The target was a carrier domain-containing protein from Ereboglobus, possibly a single domain of it.

Target sequence (residues cited without a prefix): MSPQQPDTNPSEKLSRYEPEVREAYARYCETGDVDAVQIVIIAMVREHLPKPSDAPITDEQKLVEDLGYDSLAVAEVVFAIEDTFGLRIETSEIMQISTVGSLKEFIAKKLGPKNE

Starting antibody Fv (heavy chain H: and light chain L:, each numbered sequentially): VH: EVQLQESGPSLVKPSQTLSLTCSVTGDPLFAHQLSWIRKFPGNKLEYMGYIQGGGSKTYHPSLKSRISITRDTSKNQHYLQLSSVTTEDTATYYCANSTPKYWGEGTLVTVSA VL: DIVLTQSPATLSVTPGDSVSLSCRASQSVLLFLHWYQQKSHESPRLLIKYTFIKASGIPSRFSGSGSGTDFTLSINSVETEDFGMYFCQQDFEGTETFGGGTKLEIK

Backbone model:
Amino acid sequence: MSPQQPDTNPSEKLSRYEPEVREAYARYCETGDVDAVQIVIIAMVREHLPKPSDAPITDEQKLVEDLGYDSLAVAEVVFAIEDTFGLRIETSEIMQISTVGSLKEFIAKKLGPKNE
Amino acid sequence: EVQLQESGPSLVKPSQTLSLTCSVTGDPLFAHQLSWIRKFPGNKLEYMGYIQGGGSKTYHPSLKSRISITRDTSKNQHYLQLSSVTTEDTATYYCANSTPKYWGEGTLVTVSA
Amino acid sequence: DIVLTQSPATLSVTPGDSVSLSCRASQSVLLFLHWYQQKSHESPRLLIKYTFIKASGIPSRFSGSGSGTDFTLSINSVETEDFGMYFCQQDFEGTETFGGGTKLEIK
Repeated sequence: MSPQQPDTNPSEKLSRYEPEVREAYARYCETGDVDAVQIVIIAMVREHLPKPSDAPITDEQKLVEDLGYDSLAVAEVVFAIEDTFGLRIETSEIMQISTVGSLKEFIAKKLGPKNE
Repeated sequence: EVQLQESGPSLVKPSQTLSLTCSVTGDPLFAHQLSWIRKFPGNKLEYMGYIQGGGSKTYHPSLKSRISITRDTSKNQHYLQLSSVTTEDTATYYCANSTPKYWGEGTLVTVSA
Repeated sequence: DIVLTQSPATLSVTPGDSVSLSCRASQSVLLFLHWYQQKSHESPRLLIKYTFIKASGIPSRFSGSGSGTDFTLSINSVETEDFGMYFCQQDFEGTETFGGGTKLEIK
């Protein structure tokens, strides 16, 4: 394997997050564990709250109506996710994101199984 | 963090198929998702298409009848094929990650009789 | 297709000057306008996504503004490393397109 493991240190990319979040990201990078991605997404949604809060974030909450996101905050969290996971979210998909659950589902589909 | 390198012939004749390879090293997360972009003489950029991690492909509509983007995840390589080329396809071709933050060095392809 | 018109085509400045680069869209692209930098003999890199949001590692002297059809990339106190080409790009609808570029060069 040339394929030497990437030299990138995943924990540095998310250095401002709790160890649990960094470990979840590393687990996803090493094994493709999609459940670990959900932990990272929730943490990123919390980090980008316009009004910081430690309240639990649930899949049913709407980013705009319940969590106070405006269009800039949505763009910011979307870009952070794209950058962290190396993926692209289409403009039409961004405009359809409503709940935390729908965001998590979108990302899981984008990272999806390796079928070609 | 991630490195991308385009390779392929630098000269292609009209009506032939242009075939390029992009090799991805570094972060394996970025080896499954890739975009192709080209820069024409005169500095005009055109987004050609991309492939997502799950294998879904999106092509620029003006190229859809001539373009194919594929990958081999076991080799960390992506492939661009553009059929029926003309001199108007002369450009520098880049591969880039899907966001795109990381771009390859680019490879100039000249289409000439 | 949405046409992006960048102006000026060339901007000659002395290091330390502050500059603004314009990108106008032929129809509204909301906030889906992005900026790239390409230095001589280098590949492009992303500067700004979604009009305002700097990519990681981009210096604080870069900022983006605008909405709809009029967008601006601002560079406060140009440094010698900033000379090169700057492109805007939209991916709001239809064929994704780039502007023709602005060359930032030393005076």

All structures here were modeled, and every effect on binding is a prediction rather than a measurement.

Variant 1 combined L:D91T and L:E96S, which were predicted to be highly detrimental to binding. Both original CDR-L3 side chains formed salt bridges with R88, and neither replacement did. L:T91 kept the backbone hydrogen bond to target T91, and H:Q33 and H:G53 gained hydrogen bonds elsewhere, but these apparently could not make up for leaving the arginine without acidic partners.

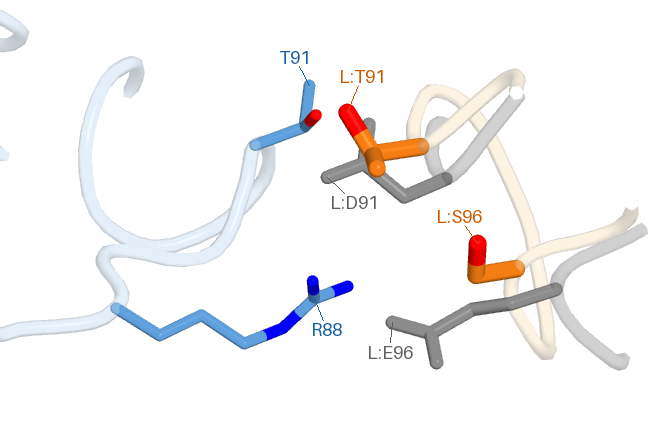
L:D91T and L:E96S beside R88 and T91, with old side chains in gray, new ones in orange and target residues in blue. Throughout, dashed lines are the polar contacts of just the one model drawn; the description keeps to bonds found in a majority of the models.

Carrying H:Y50S and H:K101Y, variant 2 was expected to attach less firmly. In CDR-H2, H:Y50 had lain against R88 and E90 and hydrogen-bonded to E90, whereas the small serine held no lasting contact. H:Y47 also lost R88. In CDR-H3, the tyrosine found nothing to replace the lysine's faint contact with D83.

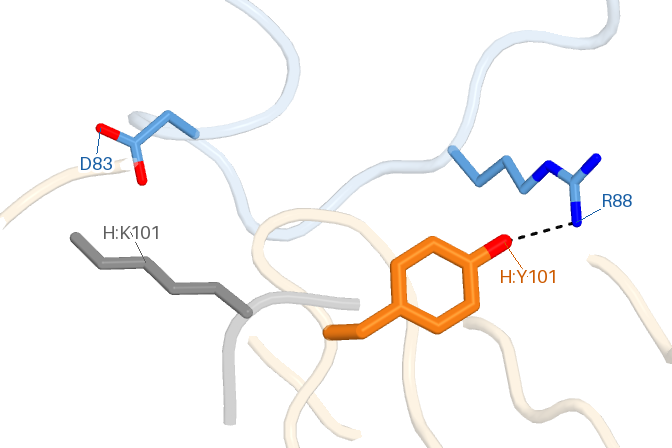
H:K101Y with target D83 and R88.

In variant 3, H:P28S and L:D91N left the modeled hold looser than the incumbent's. Neither residue at H:28 engaged the target, although neighboring H:L29 lost C29. Asparagine at L:91 kept the backbone bond to target T91 but lacked the charge to pair with R88, a plausible cost in this design.

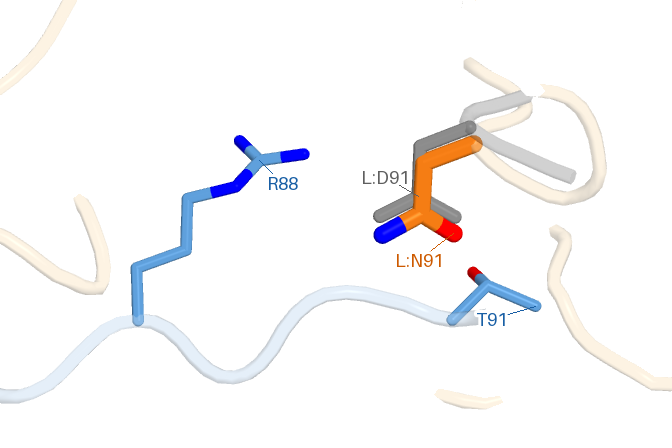
L:D91N with target R88 and T91.

Variant 4, with H:F30L and L:F92H, made the predicted interaction weaker. The CDR-H1 phenylalanine had rested against G86, a contact the smaller leucine did not sustain. L:H92 gained a backbone hydrogen bond to T91, but contacts shifted elsewhere too, with H:Q52 trading K110 for the R88 backbone and L:I53 losing L72. No single cause stood out.

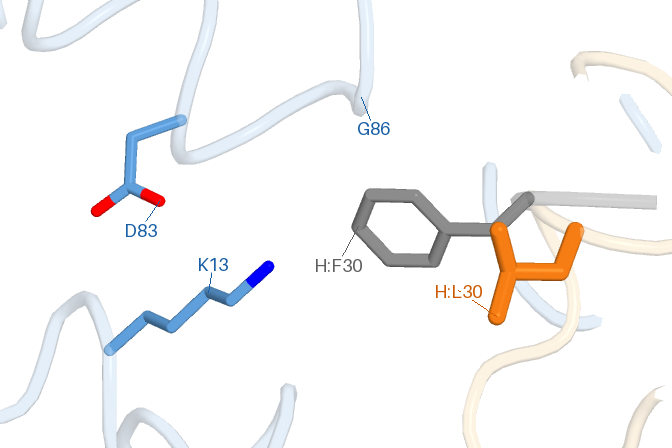
H:F30L with target K13, D83 and G86.

For predicted binding, L:K54R and L:S56M in variant 5 were about neutral. At L:54 in CDR-L2, arginine only grazed F79, as lysine had. The methionine reached K13, which serine had not, without evident benefit. The starting design remained the incumbent.

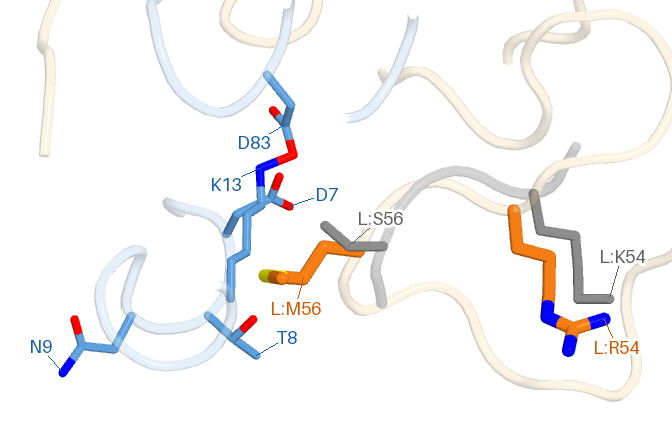
L:S56M and L:K54R with target D7, T8, N9, K13 and D83.

With H:H32Q and H:Q33E in CDR-H1, variant 6 was expected to attach more firmly, and it became the incumbent. H:32 gave up its contact with K114 and only brushed Y28. H:E33 stayed against L87 but hydrogen-bonded to the backbone of R88, where glutamine had bonded to that of G86. A carboxylate is a good acceptor for a backbone NH, which may have helped, though neither replacement was tested alone.

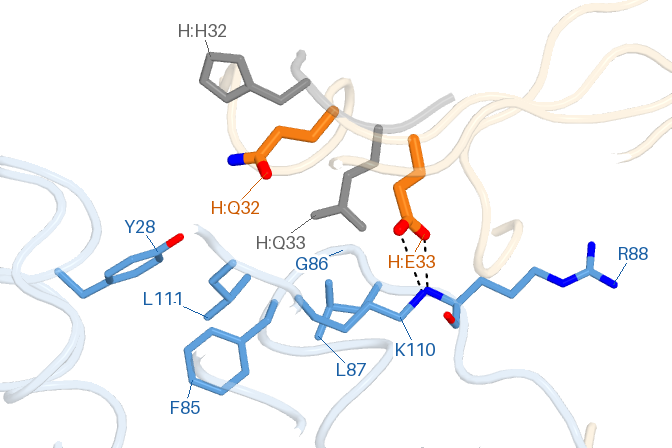
H:Q33E and H:H32Q with target Y28, F85, G86, L87, R88, K110 and L111.

H:Y50F and L:K49R in variant 7 loosened the computed hold relative to the new incumbent. The framework arginine preserved the lysine's contact with F79 and salt bridge with E82. Phenylalanine at H:50 still lay against R88 but, lacking the hydroxyl, lost E90, which H:Q52 picked up. Together with variant 2, this suggested that H:50 needed the tyrosine's hydroxyl.

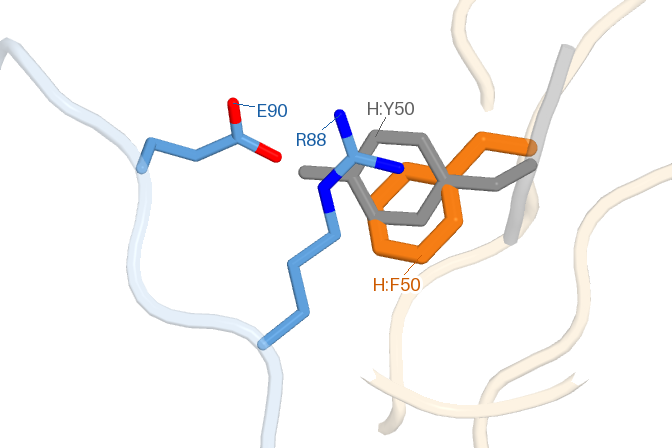
H:Y50F with target R88 and E90.

Variant 8 introduced H:G53L and L:K54R, which strengthened the predicted interaction and were carried forward. Glycine at H:53 in CDR-H2 had made no lasting contact, while leucine nestled against L111. L:R54 remained at the fringe of F79. The added hydrophobic contact was a plausible explanation, although the leucine was never tried by itself.

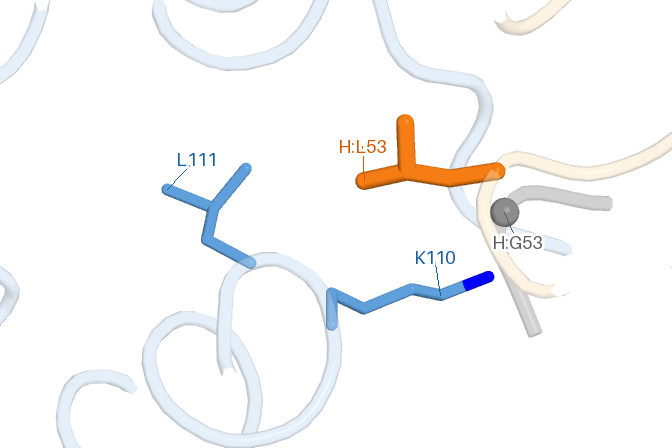
H:G53L with target K110 and L111.

In variant 9, L:F32Y and L:D91T were predicted to be beneficial, and both entered the incumbent. The CDR-L1 ring kept target T91 and moved from I94 to M95, which L:L30 lost. L:D91 had already lost its salt bridge in the preceding incumbent, so threonine simply preserved the backbone bond to target T91. Unlike in variant 1, L:E96 also remained available to R88. That could explain why threonine was now tolerated, but the contacts did not clearly explain the gain.

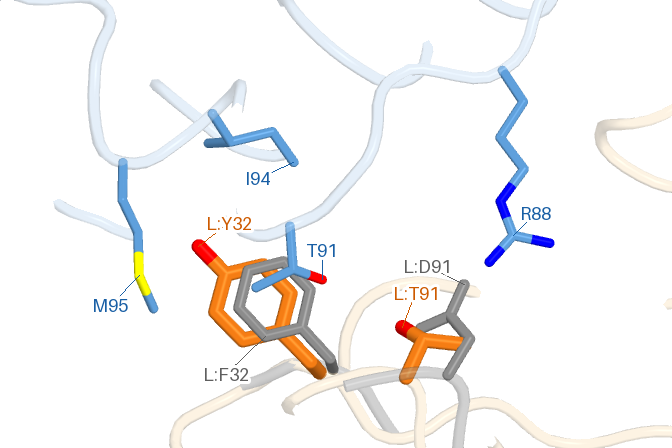
L:F32Y and L:D91T with target R88, T91, I94 and M95.

Bearing H:A31R and H:K101R, variant 10 was expected to attach less firmly. H:31 stayed clear of the target, and H:R101 kept the salt bridge with D83 that the lysine had by then formed. The visible loss lay elsewhere, in the salt bridge between framework H:R71 and E116, so neither replaced site offered a direct explanation.

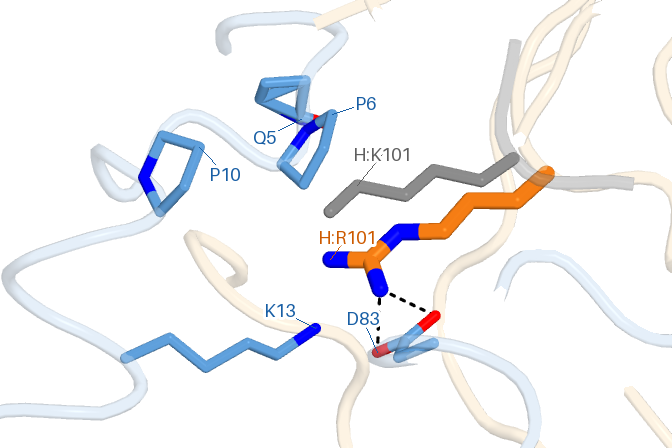
H:K101R with target Q5, P6, P10, K13 and D83.

H:T99S and L:I53L in variant 11 left the modeled hold about as it was. Serine in CDR-H3 merely skimmed E82, which threonine had pressed against. Leucine in CDR-L2 kept A75, E76 and F79 but lost L72. The salt bridges to D83 and E116 also disappeared, suggesting that neither was essential.

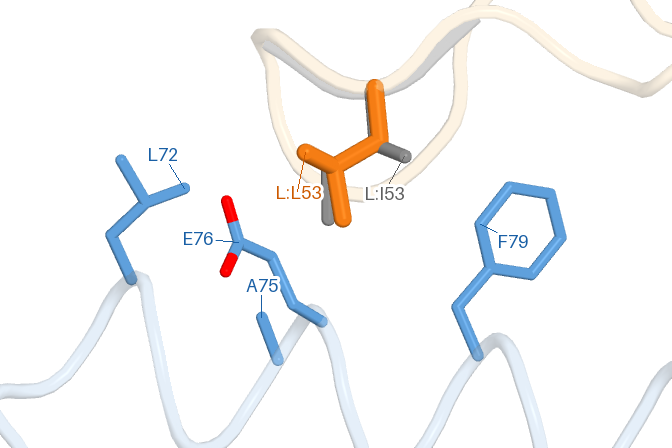
L:I53L with target L72, A75, E76 and F79.

Variant 12 paired L:K49I with L:I53W and made the predicted interaction far weaker. No reliable binding arrangement emerged, so the new contacts could not be read. Isoleucine could not reproduce the salt bridge from L:K49 to E82, and tryptophan may have been too bulky for the helical surface that L:I53 had covered from L72 to F79.

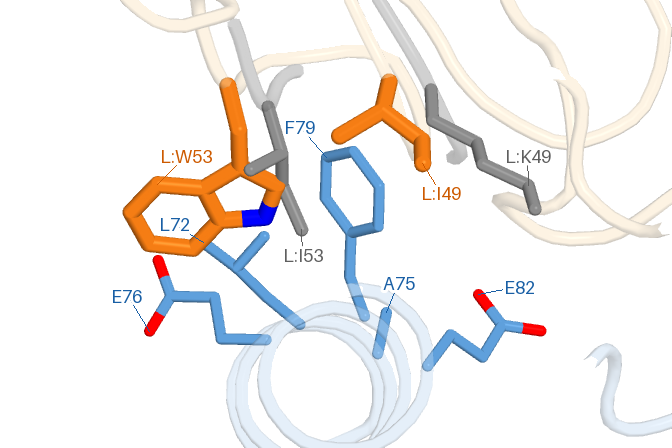
L:I53W and L:K49I, laid onto the earlier design's pose, with target L72, A75, E76, F79 and E82.

In variant 13, H:T58K and H:T99S were roughly neutral for predicted binding. Lysine at H:58 in CDR-H2 only brushed E90, as threonine had, and formed no salt bridge despite the opposite charges. H:S99 again loosened the contact with E82, and H:K101 again lost D83, at no apparent cost.

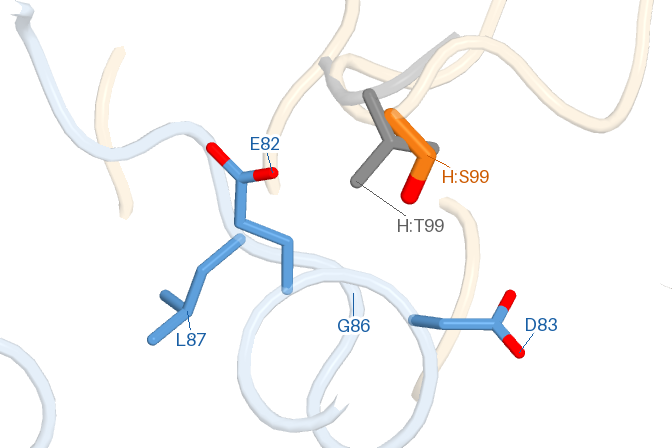
H:T99S with target E82, D83, G86 and L87.

Variant 14, carrying H:K101R and L:L30E, was expected to attach about as firmly as the incumbent. The arginine kept the D83 salt bridge and lay closer against that residue, but also approached the positive K13, so the effects may have canceled. Glutamate at L:30, like leucine, stayed at the edge of M95. The result hinted that H:K101R alone had not caused the decline in variant 10.

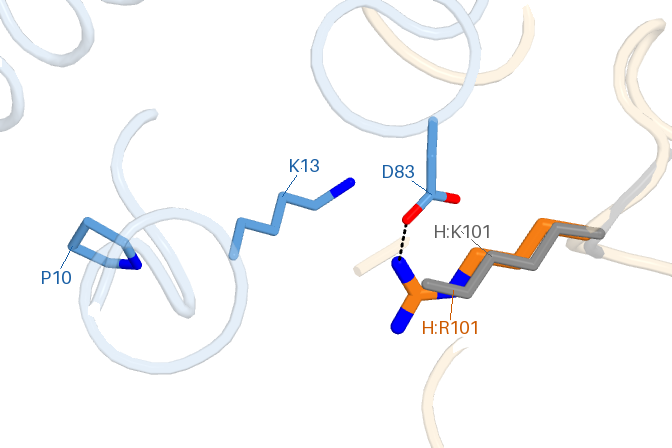
H:K101R with target P10, K13 and D83.

H:S98A and L:F92Y in variant 15 left the computed hold essentially unchanged. Alanine in CDR-H3 still lay against R88 and hydrogen-bonded to it through backbone, so the serine hydroxyl seemed dispensable. Tyrosine at L:92 contacted M95 just as phenylalanine had.

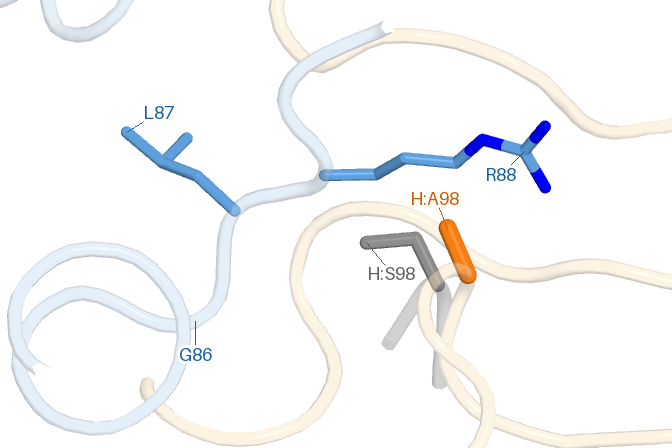
H:S98A with target G86, L87 and R88.

The best design overall was variant 9, predicted to bind far better than the start, with a confidently modeled interface. It carried H:H32Q, H:Q33E, H:G53L, L:F32Y, L:K54R and L:D91T.

Final sequence: VH: EVQLQESGPSLVKPSQTLSLTCSVTGDPLFAQELSWIRKFPGNKLEYMGYIQLGGSKTYHPSLKSRISITRDTSKNQHYLQLSSVTTEDTATYYCANSTPKYWGEGTLVTVSA VL: DIVLTQSPATLSVTPGDSVSLSCRASQSVLLYLHWYQQKSHESPRLLIKYTFIRASGIPSRFSGSGSGTDFTLSINSVETEDFGMYFCQQTFEGTETFGGGTKLEIK

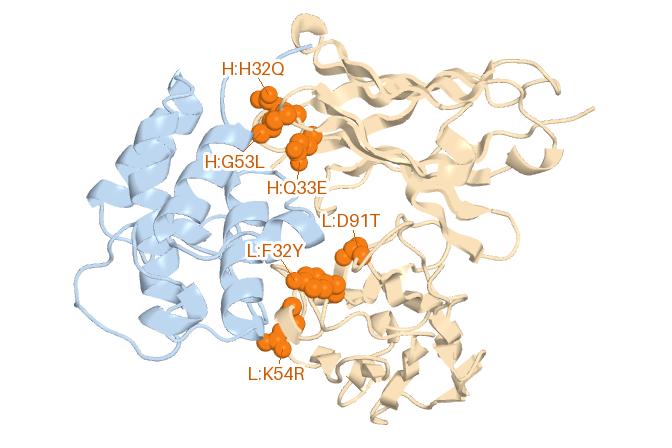
The whole final complex, with the target in pale blue, the binder in pale orange and side chains that differ from the start as orange spheres.

The predictions favored a binder that surrounded the target's G86–E90 loop. R88 was met by an acid at L:96, a tyrosine at H:47 and a small residue at H:98, while glutamate at H:33 bonded to its backbone. Tyrosine at H:50 bridged R88 and E90, and an aromatic ring at H:30 covered G86.

Along the L72–E82 helix, the favored arrangement was a basic residue at L:49 and tyrosine at L:50, both engaging F79 and E82, with a medium-sized aliphatic side chain at L:53. Nonpolar surfaces on either flank suited leucine at H:53, against L87 and L111, and aromatic rings at L:32 and L:92, against M95.

The predictions argued against stripping R88 of its acidic partners, removing the ring or hydroxyl at H:50, or combining an uncharged L:49 with a bulky L:53. Variants that added charge at the margins, at H:31, H:58 or L:30, brought no predicted gain. Because replacements always came in pairs, these preferences remained inferences.